User: The target is RuvA, a Holliday junction branch migration subunit from Alphaproteobacteria, possibly just one domain. Its site is largely helical, with an aromatic stretch beside polar and charged residues.

Target: MIVKLKGFVEDWFEDFVDLDVKGVVYRVFVPKKNINKVSERGSLVTFFIFEILKESERLFFGFLNKNDRELFSDLLKVQGVGGKMALNIMSSLDSQVIKQSIISKNQDVFSSVTGVGAKLAVRIVNELSEKIKKKRRQFKGYFQFFQNNF

Starting 94-residue minibinder: SEEEDEGLTKEEKIKKLEKDYMMRLIIKEFGGGEPSEDSPENPDELKEIFDLFEKGEISEDEYLEILDNLSEDVLDIIEEQMKELKEKIKELKS

Here is the predicted structure of the unmutated complex.
């Protein structure tokens, strides 16, 4: 499983970068807002990768930090959200806006994204709020171990 | 640091290094995102913030939000320091 690619930008389009990694060129789909950050031929870029196997095709989705890759993964777990929809959400909304909207249970932010209806927006908020709760329980476990041993 | 370690037993030195390692493990496991203008940029700032959290002077929510805005560059430094700490611990235990 590929989780990170570091290479040189060979080409780009609206929502992908062709990344040259030691002579192998990977097509990496990225949020549209990230294209401007990497749209220079020959620039060195590191992407955190999420692979989706679809029929006989491998799709690479790339992010500039690991938390955005995790957010993409969490969005994919919501029924009705596929790779294209998750990428569209992250192209339309900053990751901090996504997180704030989940915390405040503001589903209207998600329904403002093309293709996200009212029912899907509620589902996104509800399921991602459960993921945030789970991550906080994990953090509490690490810190309790720290307190008990140090 | 080495200067603060004078007067410590071998066991105390190991425990201090293990504490430093565990703090960094927490930062690595839960950190990363889009930095803001106020985001910590170096390990000394991260230790100060962790100490405030440990004392209860900043809340869990405040601490997690700070971690959520750490750049990948800062996390790379943390990971390198973890490797150095792990080597020091192994040397002292051997």
């Amino acid at each position: 499983m590929i989780v990170k690619l570091k290479g040189f930008v060979e080409d780009w389009f609206e929502d992908f970068v062709d990344l040259d990694v030691k002579g192998v060129v990977y097509r990496v789909f990225v949020p549209k807002k990230n294209i401007n950050k990497v749209s220079e031929r020959g620039s060195l870029v590191t992407f955190f990768i999420f692979e989706i196997l679809k029929e006989s095709e491998r799709l690479f989705f790339g992010f500039l930090n690991k938390n955005d890759r995790e957010l993409f993964s969490d969005l994919l777990k919501v029924q009705g959200v596929g790779g294209k929809m998750a990428l569209n959400i992250m192209s339309s909304l900053d990751s901090q806006v996504i997180k704030q909207s989940i915390i405040s249970k503001n589903q209207d932010v998600f329904s403002s994204v093309t293709g996200v209806g009212a029912k899907l927006a509620v589902r996104i908020v509800n399921e991602l709020s459960e993921k945030i709760k789970k991550k906080r329980r994990q953090f509490k476990g690490y810190f309790q171990f720290f307190q008990n041993n140090f | 640091s080495e200067e603060e370690d004078e007067g410590l037993t071998k066991e105390e030195k190991i425990k201090k290094l293990e504490k430093d390692y565990m703090m960094r493990l927490i930062i690595k496991e839960f950190g990363g995102g889009e930095p803001s203008e106020d985001s910590p940029e170096n390990p000394d700032e991260l230790k100060e913030i962790f100490d405030l959290f440990e004392k209860g002077e900043i809340s869990e929510d405040e601490y997690l939000e700070i971690l959520d805005n750490l750049s990948e560059d800062v996390l790379d430094i943390i990971e390198e320091q973890m490797k150095e700490l792990k080597e020091k611990i192994k040397e002292l235990k051997s």

Expert: Every structure and change in binding here is computed, not measured. Each mutant alters the incumbent, the best binder so far.

User: Could Asp61His cost the binder some of its grip?

Expert: No, the predicted grip stays about as before. On binder helix 3, a salt bridge to target Arg136 becomes a hydrogen bond, which may compensate for the lost charge pairing. The starting design remains the incumbent.

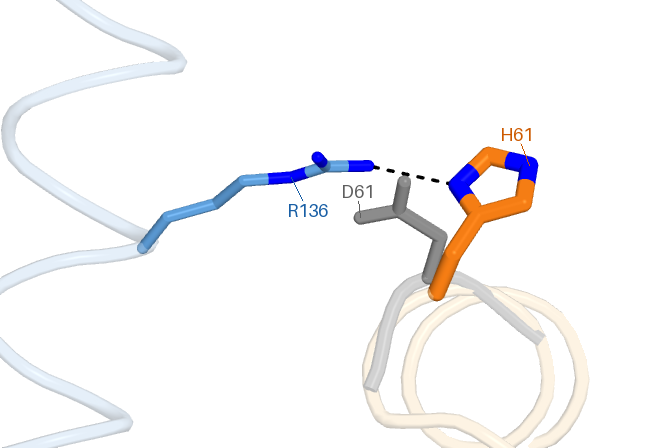
Asp61His beside target Arg136, with the old side chain gray, the new one orange and target residues blue. The close-ups each come from a single predicted structure, whose polar contacts are dashed; the discussion ignores those that don't recur across predictions.

User: If Leu25Tyr + Phe53Leu were made, would it lose grip?

Expert: No, its grip is expected to tighten, and both mutations carry forward. Position 25 on helix 1 still meets target Tyr142, and position 53 on helix 2 still meets target Phe139 and Phe143. Binder Ile26 and Glu60 gain aromatic contacts, so the smaller leucine may let its neighbors settle closer, though neither mutation is tested alone.

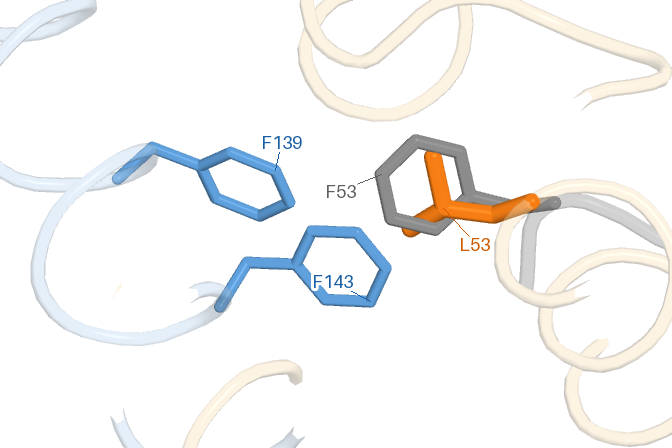
Phe53Leu with target Phe139 and Phe143.

User: Can Tyr25Lys + Glu72Gln be regarded as beneficial?

Expert: No, it is predicted to be detrimental and is dropped. Binder Lys25 loses the contact with target Tyr142. On helix 4, Gln72 keeps target Phe48 but gives up Asn65 and a hydrogen bond to the Lys66 backbone. Either loss could matter.

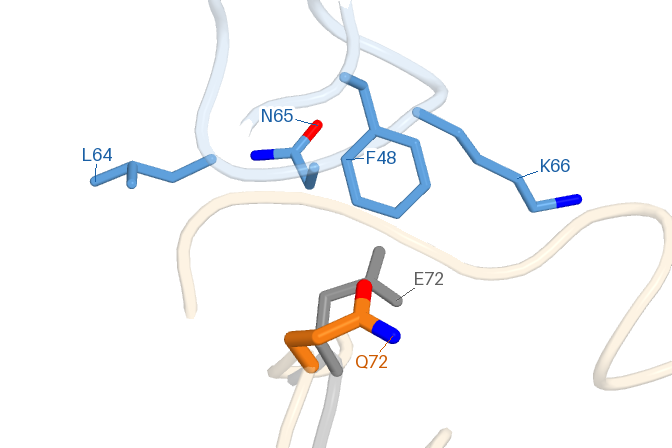
Glu72Gln with target Phe48, Leu64, Asn65 and Lys66.

User: Estimate whether Lys15Arg + Leu53Ile + Glu72Pro improves, impairs or maintains binding.

Expert: It likely impairs binding, by prediction, so the incumbent stays. Arg15 on helix 1 preserves lysine's contacts, but Ile53 loses target Phe139, and Pro72 retains only target Asn65. Proline cannot reproduce glutamate's side-chain hydrogen bond, and isoleucine's earlier branch may fit less well.

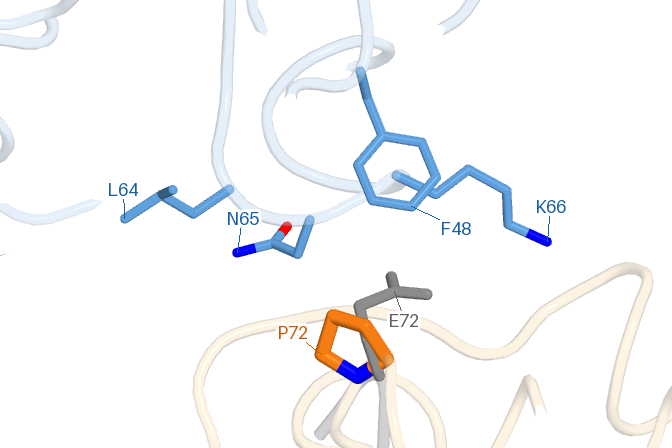
Glu72Pro with target Phe48, Leu64, Asn65 and Lys66.

User: Is the effect of Glu18Gln + Leu53Phe on affinity positive, negative or null?

Expert: Negative, as modelled, and neither is kept. Gln18 on helix 1 still touches target Phe150, and Phe53 the same two rings as leucine. Elsewhere, binder Glu29, Gly31 and Glu54 lose contacts, and binder Lys28 nears the like-charged target Lys66. Restoring the bulkier ring may shift the binder.

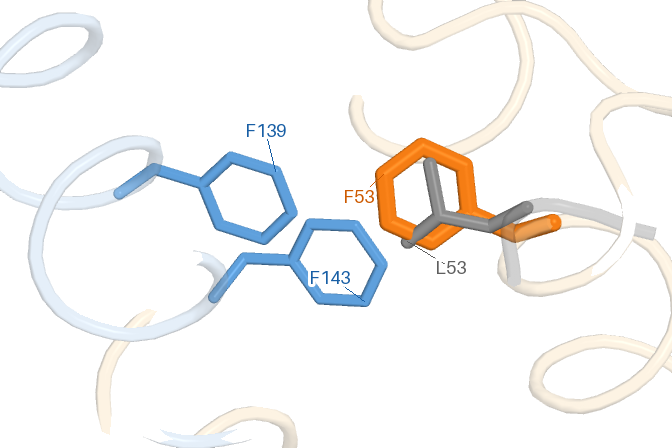
Leu53Phe with target Phe139 and Phe143.

User: Suppose someone swaps in Met22Leu + Leu53Trp + Leu64Phe. Is that an upgrade?

Expert: No, a large predicted downgrade, so the incumbent holds. Leu22 on helix 1 and Trp53 keep their aromatic partners, while Phe64 on helix 3 loses target Lys135. Binder Ile26 and Glu29 also lose target Phe146 and Tyr142, respectively. Two enlarged side chains plausibly crowd the interface.

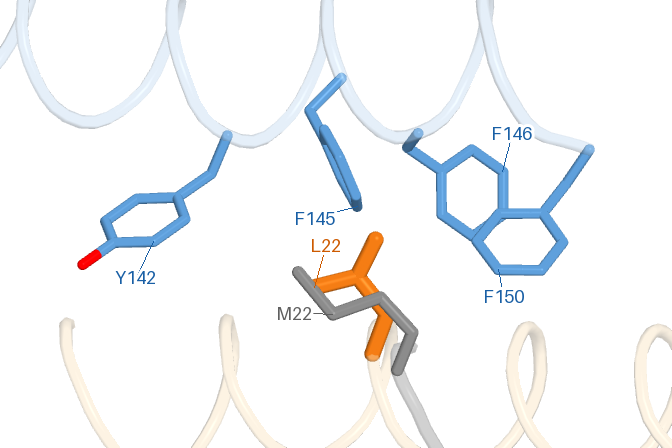
Met22Leu with target Tyr142, Phe145, Phe146 and Phe150.

User: Could Met22Phe + Lys28Met + Phe30Met cost some grip?

Expert: Yes, the computed grip loosens, and these helix 1 mutations are discarded. Binder Phe22 adds target Tyr142, but positions 28 and 30 lose backbone hydrogen bonds to target Lys66 and Asn67. Since those bonds use the main chain, the new side chains may be displacing the helix end.

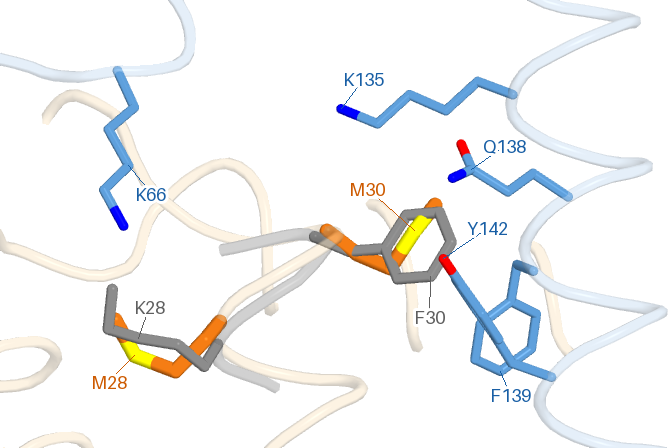
Phe30Met + Lys28Met with target Lys66, Lys135, Gln138, Phe139 and Tyr142.

User: If the Phe50Trp mutant were made, would it lose grip?

Expert: No, its predicted grip tightens, making it the incumbent. On helix 2, tryptophan lies against target Phe143 and Phe146 as phenylalanine does, and its broader ring probably covers them more fully. Binder Glu54 also gains target Phe143, although binder Glu29 slips away from Tyr142.

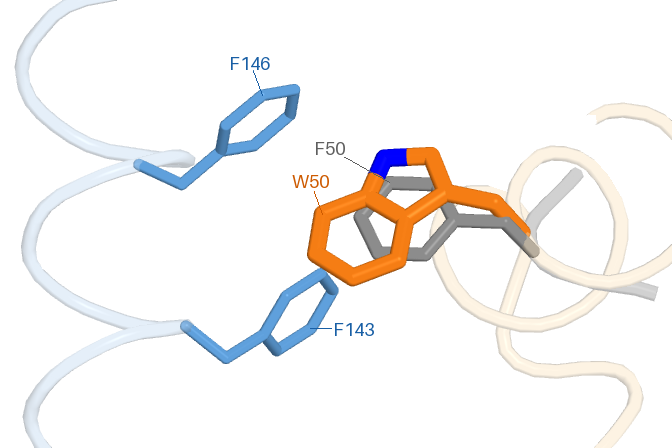
Phe50Trp with target Phe143 and Phe146.

User: Does Glu29Lys + Leu52Gln count as beneficial for engaging the target?

Expert: No, it is modelled as about inconsequential and is not retained. Binder Glu29 on helix 1 only grazes target Lys66 and Tyr142, whereas lysine rests against that tyrosine, to no evident advantage. Position 52 on helix 2 has no lasting target contact either way.

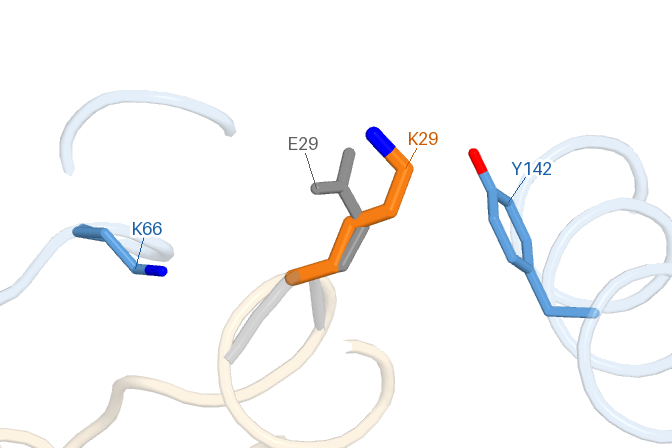
Glu29Lys with target Lys66 and Tyr142.

User: Would you expect Ile26Met + Glu54Leu to improve, impair or maintain binding?

Expert: It is expected to impair binding, leaving the incumbent in place. Met26 on helix 1 trades target Phe146 for Phe143, while Leu54 on helix 2 keeps both. Binder Gly32 loses its main-chain pairing with target Asn67. Flexible methionine may brace the interface less well than isoleucine, but the two mutations' effects cannot be separated.

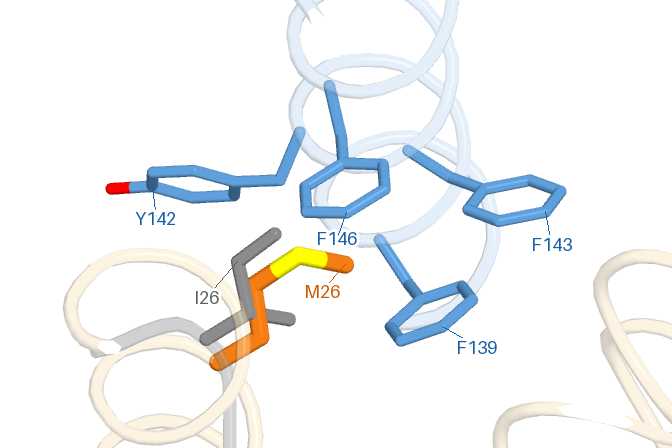
Ile26Met with target Phe139, Tyr142, Phe143 and Phe146.

User: Is Ser36Thr + Tyr63Phe + Leu70Val positive, negative or null for affinity?

Expert: Roughly null in the prediction, so none is adopted. Phe63 on helix 3 keeps target Phe139, suggesting that tyrosine's hydroxyl is dispensable. In the binder's loops, Thr36 now just brushes target Gln96, and position 70 still has no steady partner.

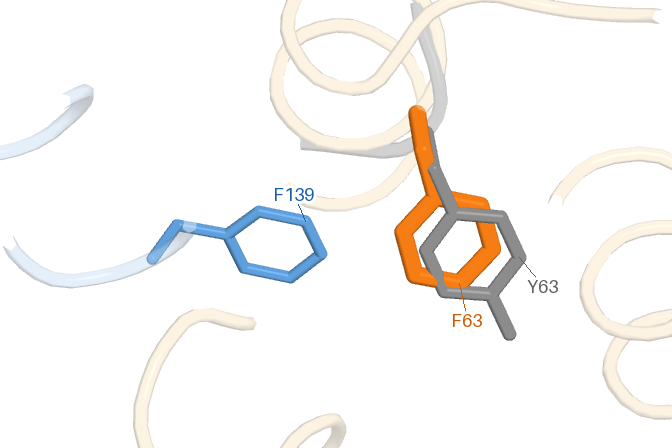
Tyr63Phe with target Phe139.

User: Would swapping in Phe30Tyr + Gly32Ser + Glu72Asp be an upgrade?

Expert: No, a steep computed downgrade, and the incumbent stands. Binder Tyr30 keeps its packing, but both it and loop residue Ser32 lose backbone hydrogen bonds to target Asn67, and two bonds from the binder's backbone to target Lys66 vanish. Binder Asp72 loses all steady contact. Glycine may permit a turn that serine resists, and aspartate may be too short to reach.

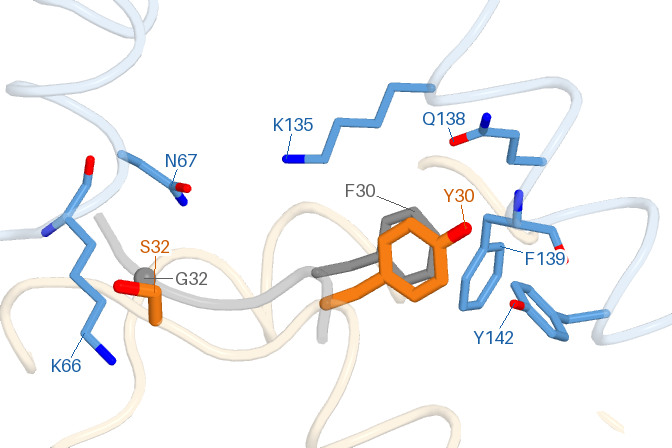
Phe30Tyr + Gly32Ser with target Lys66, Asn67, Lys135, Gln138, Phe139 and Tyr142.

User: Could Glu65Trp + Leu70Val + Glu87Lys weaken the binder's hold?

Expert: No, the modelled hold tightens, and all three enter the incumbent. On helix 3, Glu65 scarcely reaches target Gln100, whereas tryptophan lies across Lys99, Gln100 and Ile103. Binder Asp68 gains packing against target Lys99 but loses a salt bridge to Lys135. Binder positions 70 and 87 make no steady contact, so burial of the new ring is a plausible explanation, though no mutant isolates it.

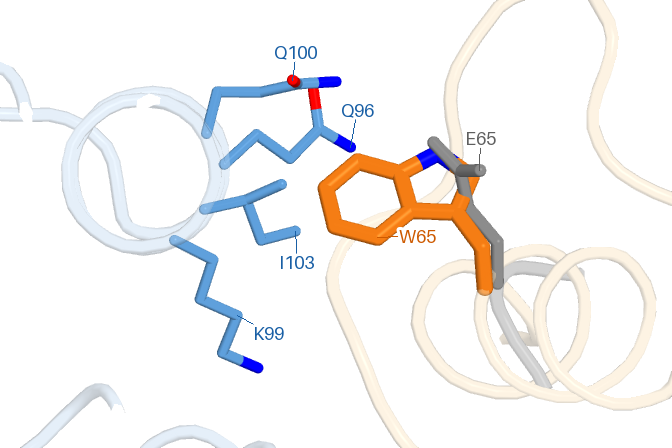
Glu65Trp with target Gln96, Lys99, Gln100 and Ile103.

User: If Glu54Asp were made, would it lose grip?

Expert: No, its expected grip is about the same, and glutamate stays. The shorter side chain leaves target Phe143 and Phe146 and hydrogen-bonds to Gln147 instead, apparently an even trade.

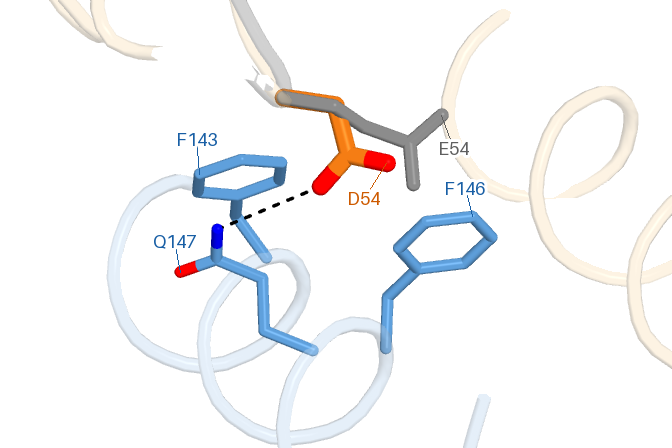
Glu54Asp with target Phe143, Phe146 and Gln147.

User: Can Leu53Tyr + Asp68His be considered beneficial?

Expert: No, it is predicted to be strongly detrimental and is set aside. On helix 3, His68 touches target Gln96 but forfeits aspartate's salt bridge to Lys99 and hydrogen bond to Asn67. Binder Tyr53 keeps leucine's partners, while backbone bonds from binder residues 29 to 31 break or shift. Both lost charge and added bulk may contribute.

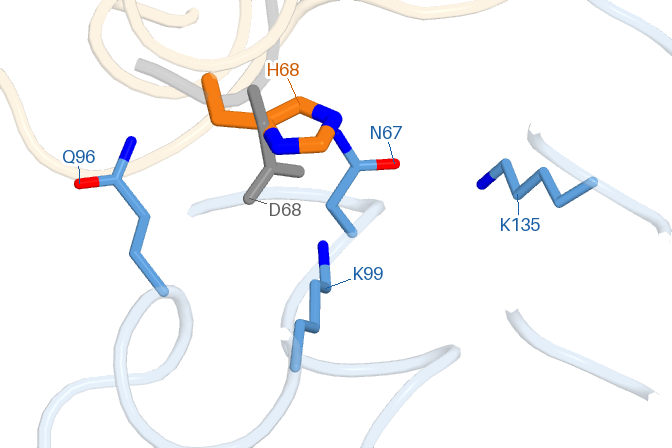
Asp68His with target Asn67, Gln96, Lys99 and Lys135.

User: Which design is best overall?

Expert: The one carrying Leu25Tyr + Phe50Trp + Phe53Leu + Glu65Trp + Leu70Val + Glu87Lys. Its predicted binding is far better than the starting design's, with a confidently modelled interface.

Its sequence: SEEEDEGLTKEEKIKKLEKDYMMRYIIKEFGGGEPSEDSPENPDELKEIWDLLEKGEISEDEYLWILDNVSEDVLDIIEEQMKELKKKIKELKS

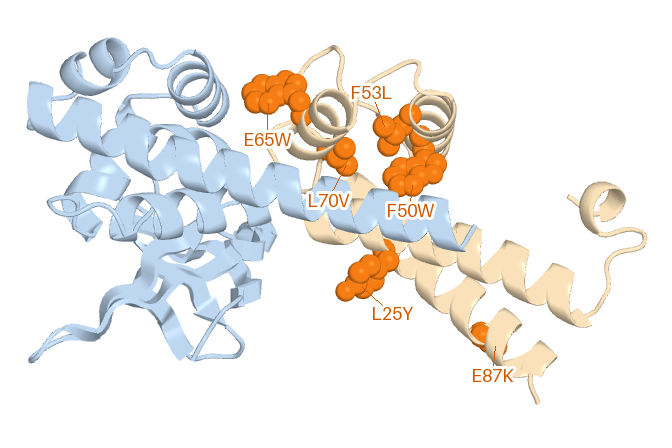
The final complex, with the target pale blue, the binder pale orange and side chains that differ from the start as orange spheres.

User: What does this target want from a binder?

Expert: The predictions favor fitted hydrophobic cover for target Phe139, Tyr142, Phe143, Phe145, Phe146 and Phe150, supplied by binder Met22, Tyr25, Ile26, Phe30, Trp50, Leu53, Tyr63 and Leu64. Size depends on position: a broad ring suits 50, the only gain traced to a single mutation, while leucine appears to suit 53. Tryptophan at 65 extends the cover toward target Ile103.

They also favor keeping the polar network around target Lys66 and Asn67: the binder backbone from 28 to 32, including Gly32, plus glutamate at 72 and aspartate at 68, which also pairs with target Lys99. Binder positions 29, 54, 61 and 63 tolerate some change.

The predictions argue against aromatics or isoleucine at 53, replacing the acids at 68 and 72, and disturbing the turn after helix 1, though each warning rests on mutants with several mutations.